# Fitting a nanobody to Replication protein O

The nanobody covers a surface of Replication protein O, from Enterobacteriaceae, where arginine-rich strands and loops meet neighbouring helices. Exposed tryptophans, a tyrosine and several acidic side chains lie among the positive charges. Every structure and binding outcome here is predicted by computation, and none has been measured.

Target sequence: MHQQQKKPEQKKPSLSCEQVVEVYHRVLPEAQSIRILTDKRRALIRTFWQKAGKVTQQLDGHKFTLSDWESYLSYIATNCRWMLENRPDQRTGRTWRRKALEYFLNVDVYAKTREGACDDL

Starting nanobody: DVQLVESGGGLVQPGGSLRLSCAYSGSIFSDFWMDWYRQAPGKERELVAGISFLDPDYADSTNYADSVKGRFTISRDSAKNTVYLQMNSLKPEDTAVYYCNADIPGPRGAYDYWGQGTQVTVSS

Predicted starting complex, target first:
């Protein structure tokens, strides 16, 4: 009796989550690092790629690639320094922590960054 | 953009209680604090209480002005996008307009979003 386990034929992106994290650590060394690439983080990366792809398609006419990931983070490294530094909130005395991987894997952050809305003053 | 709507203010006798609500809308995708401030006539706006919305794995932090410690309790219901201020043992000096404030980090340190306020009057 041959057993055929039918899986939905879904084209999986040719995306290495390990490469995504490698670029993150290399381009944004000042952001909070990660030590463990959990299944939750892998799922977040895949979801981000899908959603960011819609933004990049609208703005540039192509899908979101590892090269786009690097360009996005490189733009932040230059123009959005507030994301990469612990900063005091003088009104309250609290300290805002530098951002971590999950923040950059948010499509709204990506879209606002592409619009220049996150640029330093 | 973040919108805040306060409710639950009113007239109450000294020693009474009120619960204020702050409903918030809009996307907030970072750590932030939700604070209650108050302003009495002729006075500057002062922090009353705050509650954190940190990363999912962190417990909430709270803080209170000394004048309200033990009498006021801040809490949240994230499923309803609402923050509460339970005010017990109210005193005439608690009379003020109470404002909800969202304190969200941004390029200028933090973005401040404010509600329109709700009046609390503690009087015989």
């Amino acid at each position: 009796m041959h057993q055929q386990q039918k899986k939905p034929e879904q084209k999986k992106p040719s995306l290495s989550c390990e490469q995504v994290v490698e670029v993150y650590h290399r381009v944004l060394p000042e952001a909070q690092s990660i030590r463990i690439l959990t299944d939750k983080r892998r799922a977040l990366i895949r979801t981000f790629w899908q959603k960011a792809g819609k933004v990049t398609q609208q703005l540039d006419g192509h899908k979101f690639t590892l090269s786009d990931w690097e360009s996005y983070l490189s733009y932040i490294a230059t123009n959005c320094r507030w994301m990469l530094e612990n900063r005091p909130d003088q009104r309250t005395g609290r300290t805002w922590r530098r951002k971590a991987l999950e923040y950059f894997l948010n499509v709204d952050v990506y879209a606002k960054t592409r619009e220049g809305a996150c640029d330093d003053l | 953009d973040v919108q805040l709507v306060e409710s639950g203010g009113g007239l109450v006798q000294p020693g009474g209680s009120l619960r204020l609500s702050c409903a918030y809308s809009g996307s907030i995708f970072s750590d932030f604090w939700m604070d209650w401030y108050r302003q009495a006539p002729g006075k500057e706006r002062e922090l009353v209480a705050g509650i954190s919305f940190l990363d999912p794995d962190y417990a909430d932090s709270t803080n209170y002005a000394d004048s309200v410690k033990g009498r006021f309790t801040i809490s949240r219901d994230s499923a309803k996008n609402t923050v509460y201020l339970q005010m017990n043992s109210l005193k005439p000096e608690d009379t003020a307009v109470y404002y909800c404030n969202a304190d969200i980090p941004g390029p200028r340190g933090a973005y401040d979003y404010w509600g329109q306020g709700t009046q609390v009057t503690v009087s015989s």

Residues are numbered sequentially along each chain, with no antibody numbering scheme. Each round alters the parent, meaning the best design so far, and is judged against it.

## The contacts around target Arg94 and Trp96

What happens when binder Asp35, in CDR1, changes to Tyr? Predicted affinity falls sharply. Asp35 forms a salt bridge with target Arg94, whereas the variant cannot be placed reliably on the target. Lost charge or added bulk could be responsible, and the parent stays.

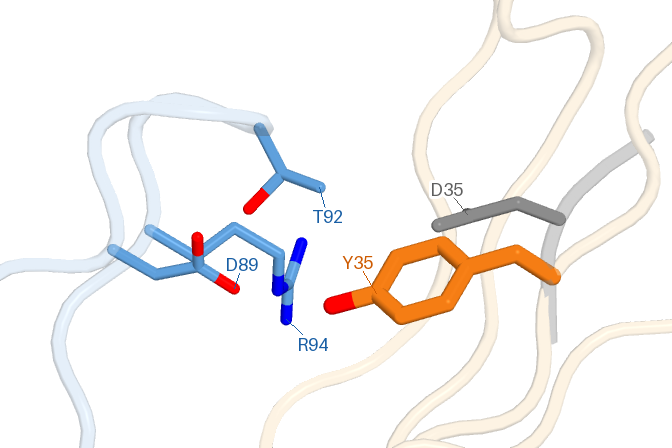
Binder Asp35 to Tyr, with the old side chain gray, the new one orange, and target Asp89, Thr92 and Arg94 blue. Throughout, dashed lines are the polar contacts of just the one model drawn; only those that persist from model to model count as bonds in the text.

How does Asp35 to Gly fare together with Pro105 to Leu in CDR3? The pair underperforms badly in silico and is dropped. In the parent, Asp35 pairs with target Arg94 and Pro105 rests on target Trp96. The variant has no dependable binding geometry. Losing the salt bridge would fit both rounds, although Leu105 may contribute.

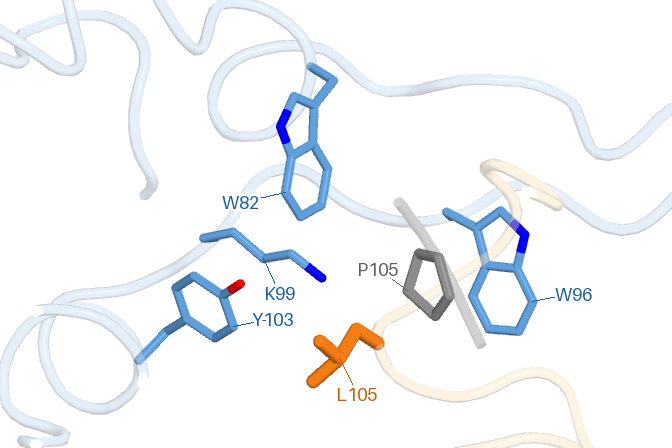
Binder Pro105 to Leu, with the variant laid onto the earlier design's pose, near target Trp82, Trp96, Lys99 and Tyr103.

What does reversing a CDR3 charge, Asp103 to Arg, do? Computed binding goes up greatly, and this becomes the parent. Asp103 pairs with target Arg91 and Arg94 but sits near the like-charged target Asp89. Arg103 instead forms a salt bridge with Asp89 and lies against target Arg91 and Trp96, despite sharing Arg91's charge. Binder Asp31 also gains a salt bridge with target Lys99. Relief of the repulsion from Asp89 is one plausible explanation.

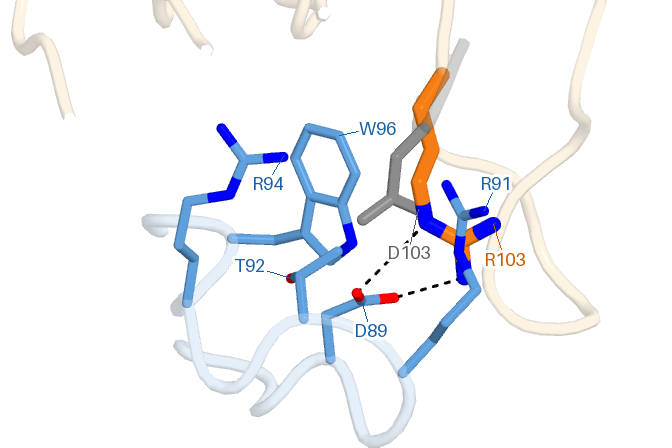
Binder Asp103 to Arg among target Asp89, Arg91, Thr92, Arg94 and Trp96.

What follows from Trp33 to Gln in CDR1, combined with Arg103 to Leu? The result is a far poorer predicted binder, and neither change is kept. The broad Trp33 ring covers target Asp89, Arg94, Thr95 and Trp96, while Gln only grazes Trp96. Leu103 still meets target Arg91 and Trp96 but cannot pair with Asp89. The lost aromatic surface is a likely cost, though the two effects cannot be separated.

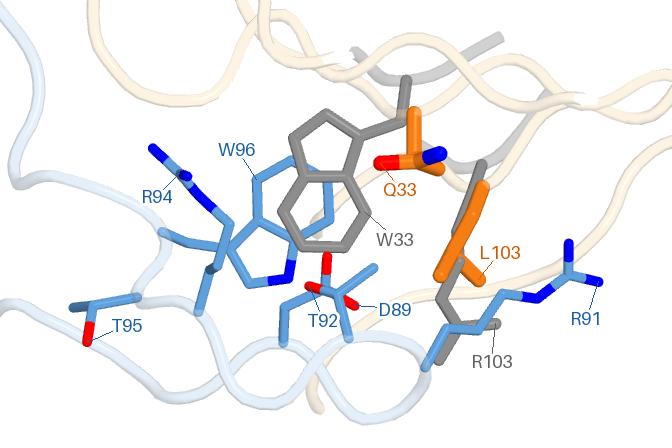
Binder Trp33 to Gln and Arg103 to Leu beside target Asp89, Arg91, Arg94, Thr95 and Trp96.

And Arg103 to Trp on its own? This change is predicted to be neutral, so Arg stays. Trp hydrogen-bonds to target Asp89 and sits against Arg91 and Trp96, while binder Trp33 loses touch with target Asp89 and Thr95. Position 103 apparently does not need a positive charge.

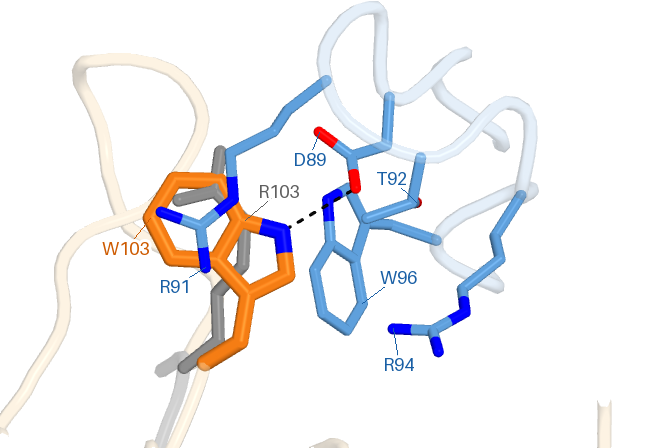
Binder Arg103 to Trp with target Asp89, Arg91, Thr92, Arg94 and Trp96.

## CDR3 between target Trp82 and Asp89

What is the effect of Pro105 to Asp? Predicted affinity rises, and Asp105 joins Arg103 in the parent. Like proline, it contacts target Trp82 and Trp96, but it adds salt bridges with target Arg87 and Lys99. These seem to outweigh some lost packing by binder Trp33 and Arg103. A short acid can plausibly reach the basic neighbours while staying against the rings.

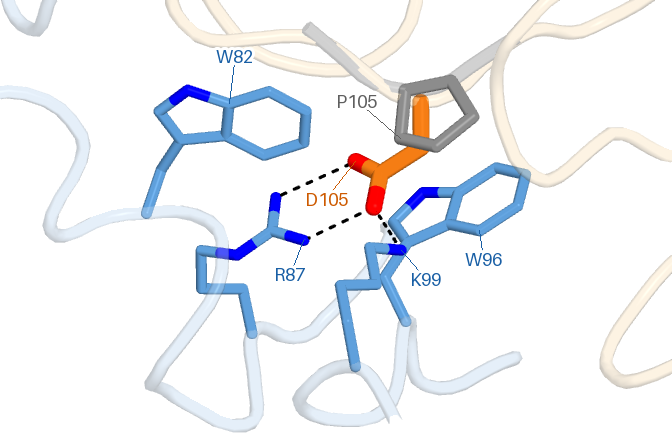
Binder Pro105 to Asp amid target Trp82, Arg87, Trp96 and Lys99.

How does the design respond to Asp35 to Gly plus Pro107 to Gly? Computed binding goes down steeply, so the parent stands. Gly35 has no side chain to pair with target Arg94. Pro107 fits against target Trp82 and Cys118, whereas Gly107 only skims that area, and binder Asp105 loses its bridge to target Arg87. Glycine may also loosen CDR3, but neither change can take the blame alone.

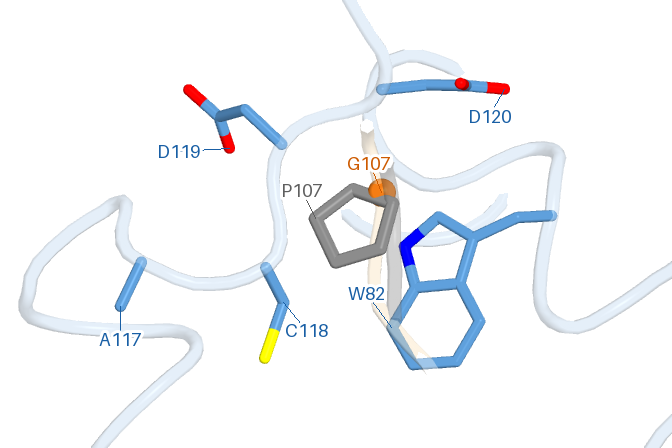
Binder Pro107 to Gly near target Trp82, Ala117, Cys118, Asp119 and Asp120.

Does Arg103 to Lys make a difference? Predicted affinity holds about level, and Arg is retained. Lys lies against target Thr92 and Trp96, near the like-charged Arg94, with no bridge to Asp89. Binder Tyr37 and Asn101 also lose their hydrogen bonds to target Arg91. This tolerance suggests that the earlier gain at 103 owes more to removing Asp than to any particular new bond.

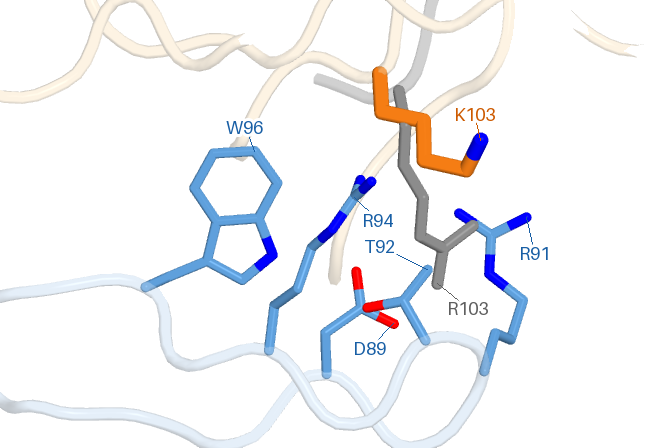
Binder Arg103 to Lys alongside target Asp89, Arg91, Thr92, Arg94 and Trp96.

## The loops from target Tyr103 to the C-terminal tail

What about Ser30 to Gln in CDR1? The variant performs much like its parent in silico and is not adopted. Ser30 hydrogen-bonds to target Tyr103, while the longer Gln merely brushes Glu102 and Tyr103. That hydrogen bond appears dispensable.

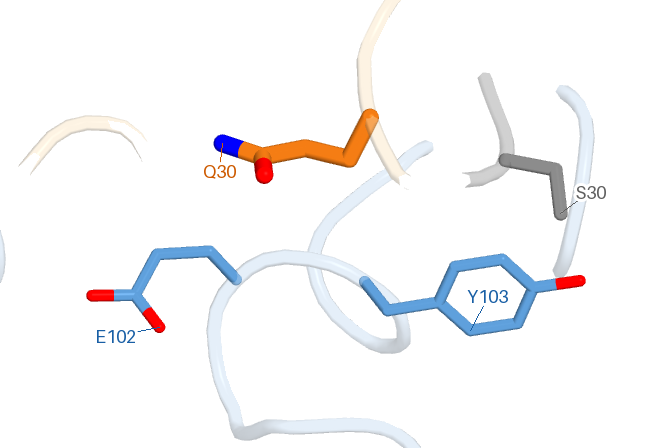
Binder Ser30 to Gln, with the old binder laid onto the new pose, beside target Glu102 and Tyr103.

Where do Trp33 to Leu and, in CDR2, Tyr58 to Phe lead? Together they are predicted to be deleterious and are set aside. Leu33 meets target Arg94 and Trp96, as Trp does. Tyr58 has only glancing contact with target Gln32 and Arg97, and Phe with Gln32 alone. These similar contacts do not explain the decline, although leucine's smaller surface may matter.

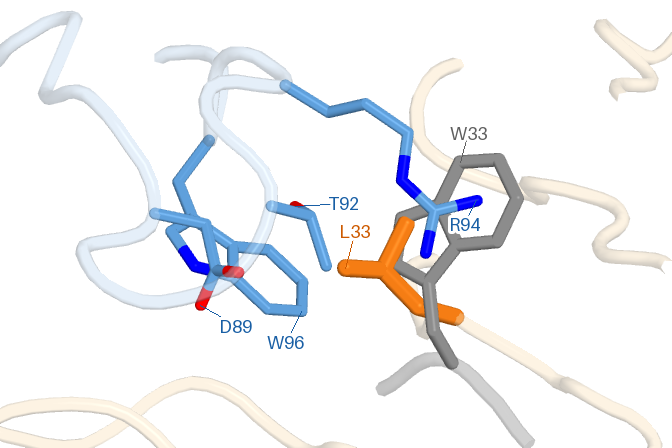
Binder Trp33 to Leu with target Asp89, Thr92, Arg94 and Trp96.

What comes of Asp55 to Glu in CDR2, alongside Asp105 to Ala? Predicted affinity falls, leaving the parent in place. Asp55 sits near the like-charged target Glu102, while Glu55 rests on Ala100. Ala105 keeps target Trp96 but gives up Trp82 and the bridges to Arg87 and Lys99. Binder Gly106 and Pro107 gain backbone hydrogen bonds to Arg87. Losing the acid at 105 is a likely cost, though Glu55 is not tested alone.

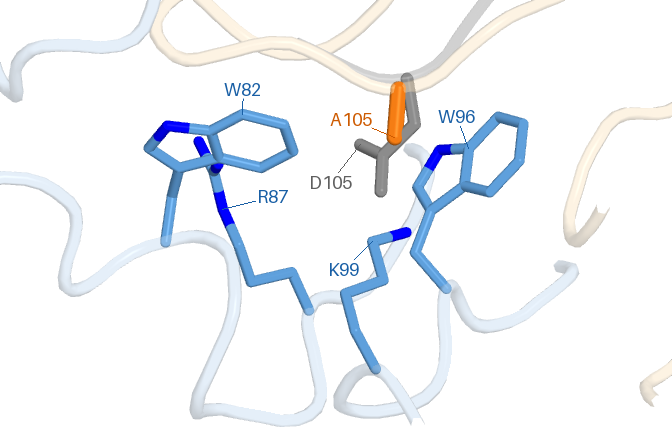
Binder Asp105 to Ala among target Trp82, Arg87, Trp96 and Lys99.

How does Gly106 to Phe in CDR3 turn out? Computed binding is essentially unchanged, and Gly stays. Either residue makes only marginal contact with target Trp82 and Arg87, so the added ring seems to find little to grip.

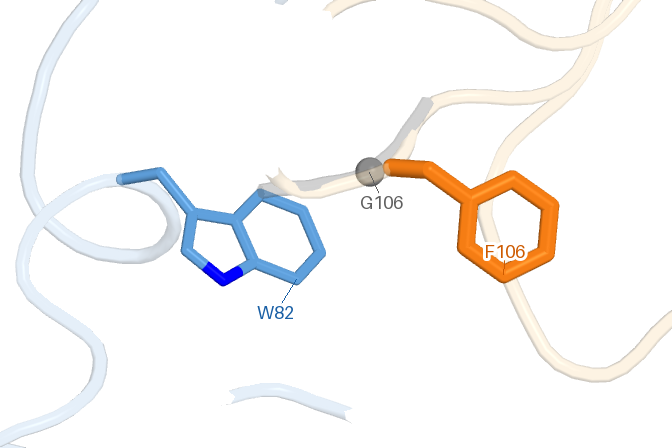
Binder Gly106 to Phe near target Trp82.

And at the next position, Pro107 to Ile? This is a poorer predicted binder, so Pro remains. Ile keeps target Trp82 but trades Cys118 for Asp119, Asp120 and Leu121. Meanwhile binder Asp105 loses its packing against Trp82, as does binder Asp31 against target Tyr103. Proline's rigid ring may hold a loop shape that suits this surface.

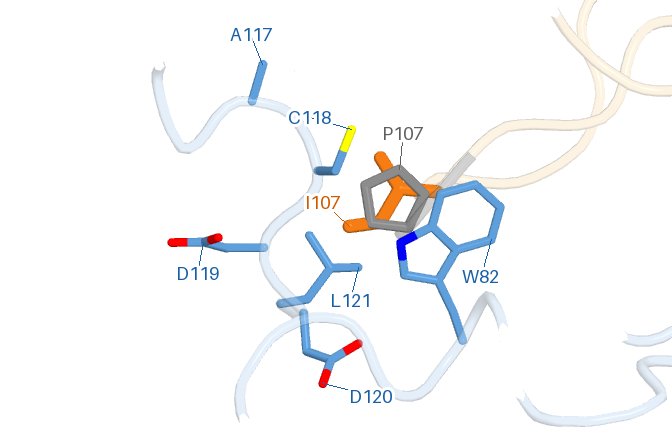
Binder Pro107 to Ile beside target Trp82, Cys118, Asp119, Asp120 and Leu121.

What do Ser30 to Asn and Phe32 to His do together in CDR1? They outperform the parent in silico, and both are carried forward. Asn30 preserves the hydrogen bond to target Tyr103 and also nestles against it. His32, like Phe, hardly reaches target Trp96. In CDR2, Pro56 gains contact with target Ala100, and binder Asp55 and Asp57 no longer sit in charge conflict with target Glu102. Closer packing and less repulsion may both help, but the credit belongs to the pair.

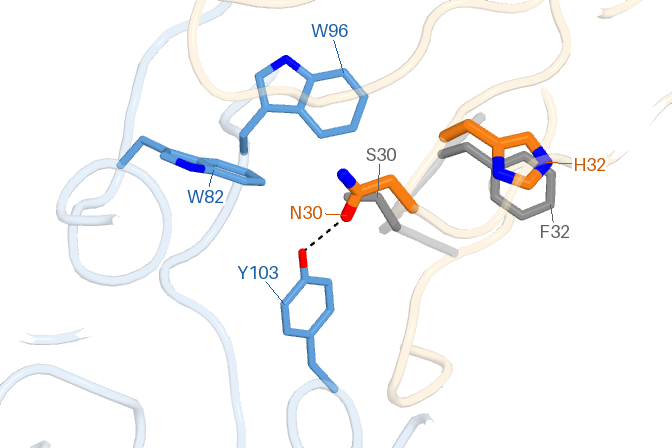
Binder Ser30 to Asn and Phe32 to His with target Trp82, Trp96 and Tyr103.

What happens with Arg103 to Phe plus Asp105 to Glu? Computed binding goes down, and neither is kept. Phe103 lies against target Asp89, Arg91, Thr92 and Trp96 but offers Asp89 no polar partner. Glu105 keeps the bridges to target Arg87 and Lys99. Farther off, binder Asp55 and Pro56 lose contact with target Glu102 and Ala100, respectively. Either the nonpolar ring or a shift caused by the longer acid could be responsible.

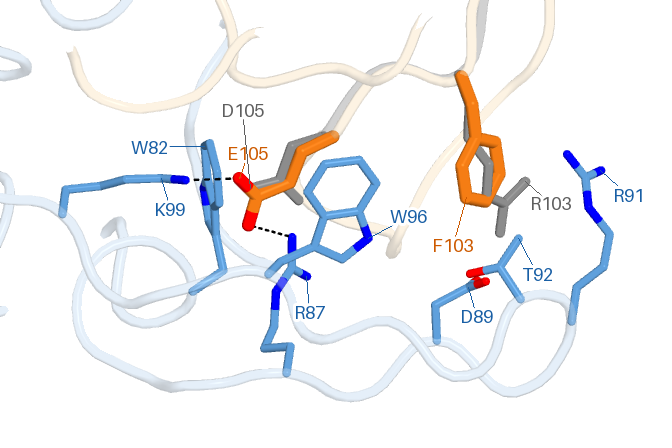
Binder Arg103 to Phe and Asp105 to Glu amid target Trp82, Arg87, Asp89, Arg91, Trp96 and Lys99.

## The whole interface

The best design carries Ser30 to Asn, Phe32 to His, Asp103 to Arg and Pro105 to Asp. It is a far better predicted binder than the start, with a confidently modelled interface.

Final nanobody: DVQLVESGGGLVQPGGSLRLSCAYSGSIFNDHWMDWYRQAPGKERELVAGISFLDPDYADSTNYADSVKGRFTISRDSAKNTVYLQMNSLKPEDTAVYYCNARIDGPRGAYDYWGQGTQVTVSS

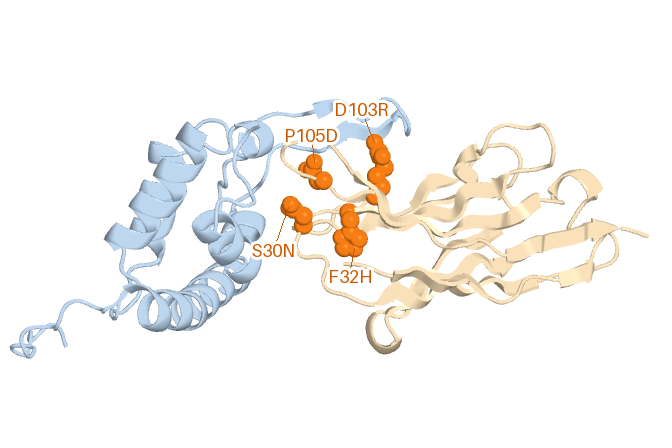
The final complex, with the target pale blue, the binder pale orange and side chains that differ from the start as orange spheres.

The predictions favor charges matched to their immediate neighbours. Binder Asp35 faces target Arg94, and Asp105 faces target Arg87 and Lys99. At binder position 103, near target Asp89, Arg is strongly preferred to Asp, while Lys and Trp do about as well as Arg. Binder Asp31 also pairs with target Lys99, and binder Tyr37, Asn101 and Asp112 engage target Arg91, though no round changes these positions.

For packing, the models favor the binder's broad Trp33 against target Arg94 and Trp96, its rigid Pro107 against target Trp82 and Cys118, and its Asn30, accompanied by His32, against target Tyr103. They argue against an acid at 103, Tyr at 35 and Ile at 107. Less directly, through paired changes, they also discourage removing the acid at 35 or 105, shrinking Trp33, or putting Gly at 107.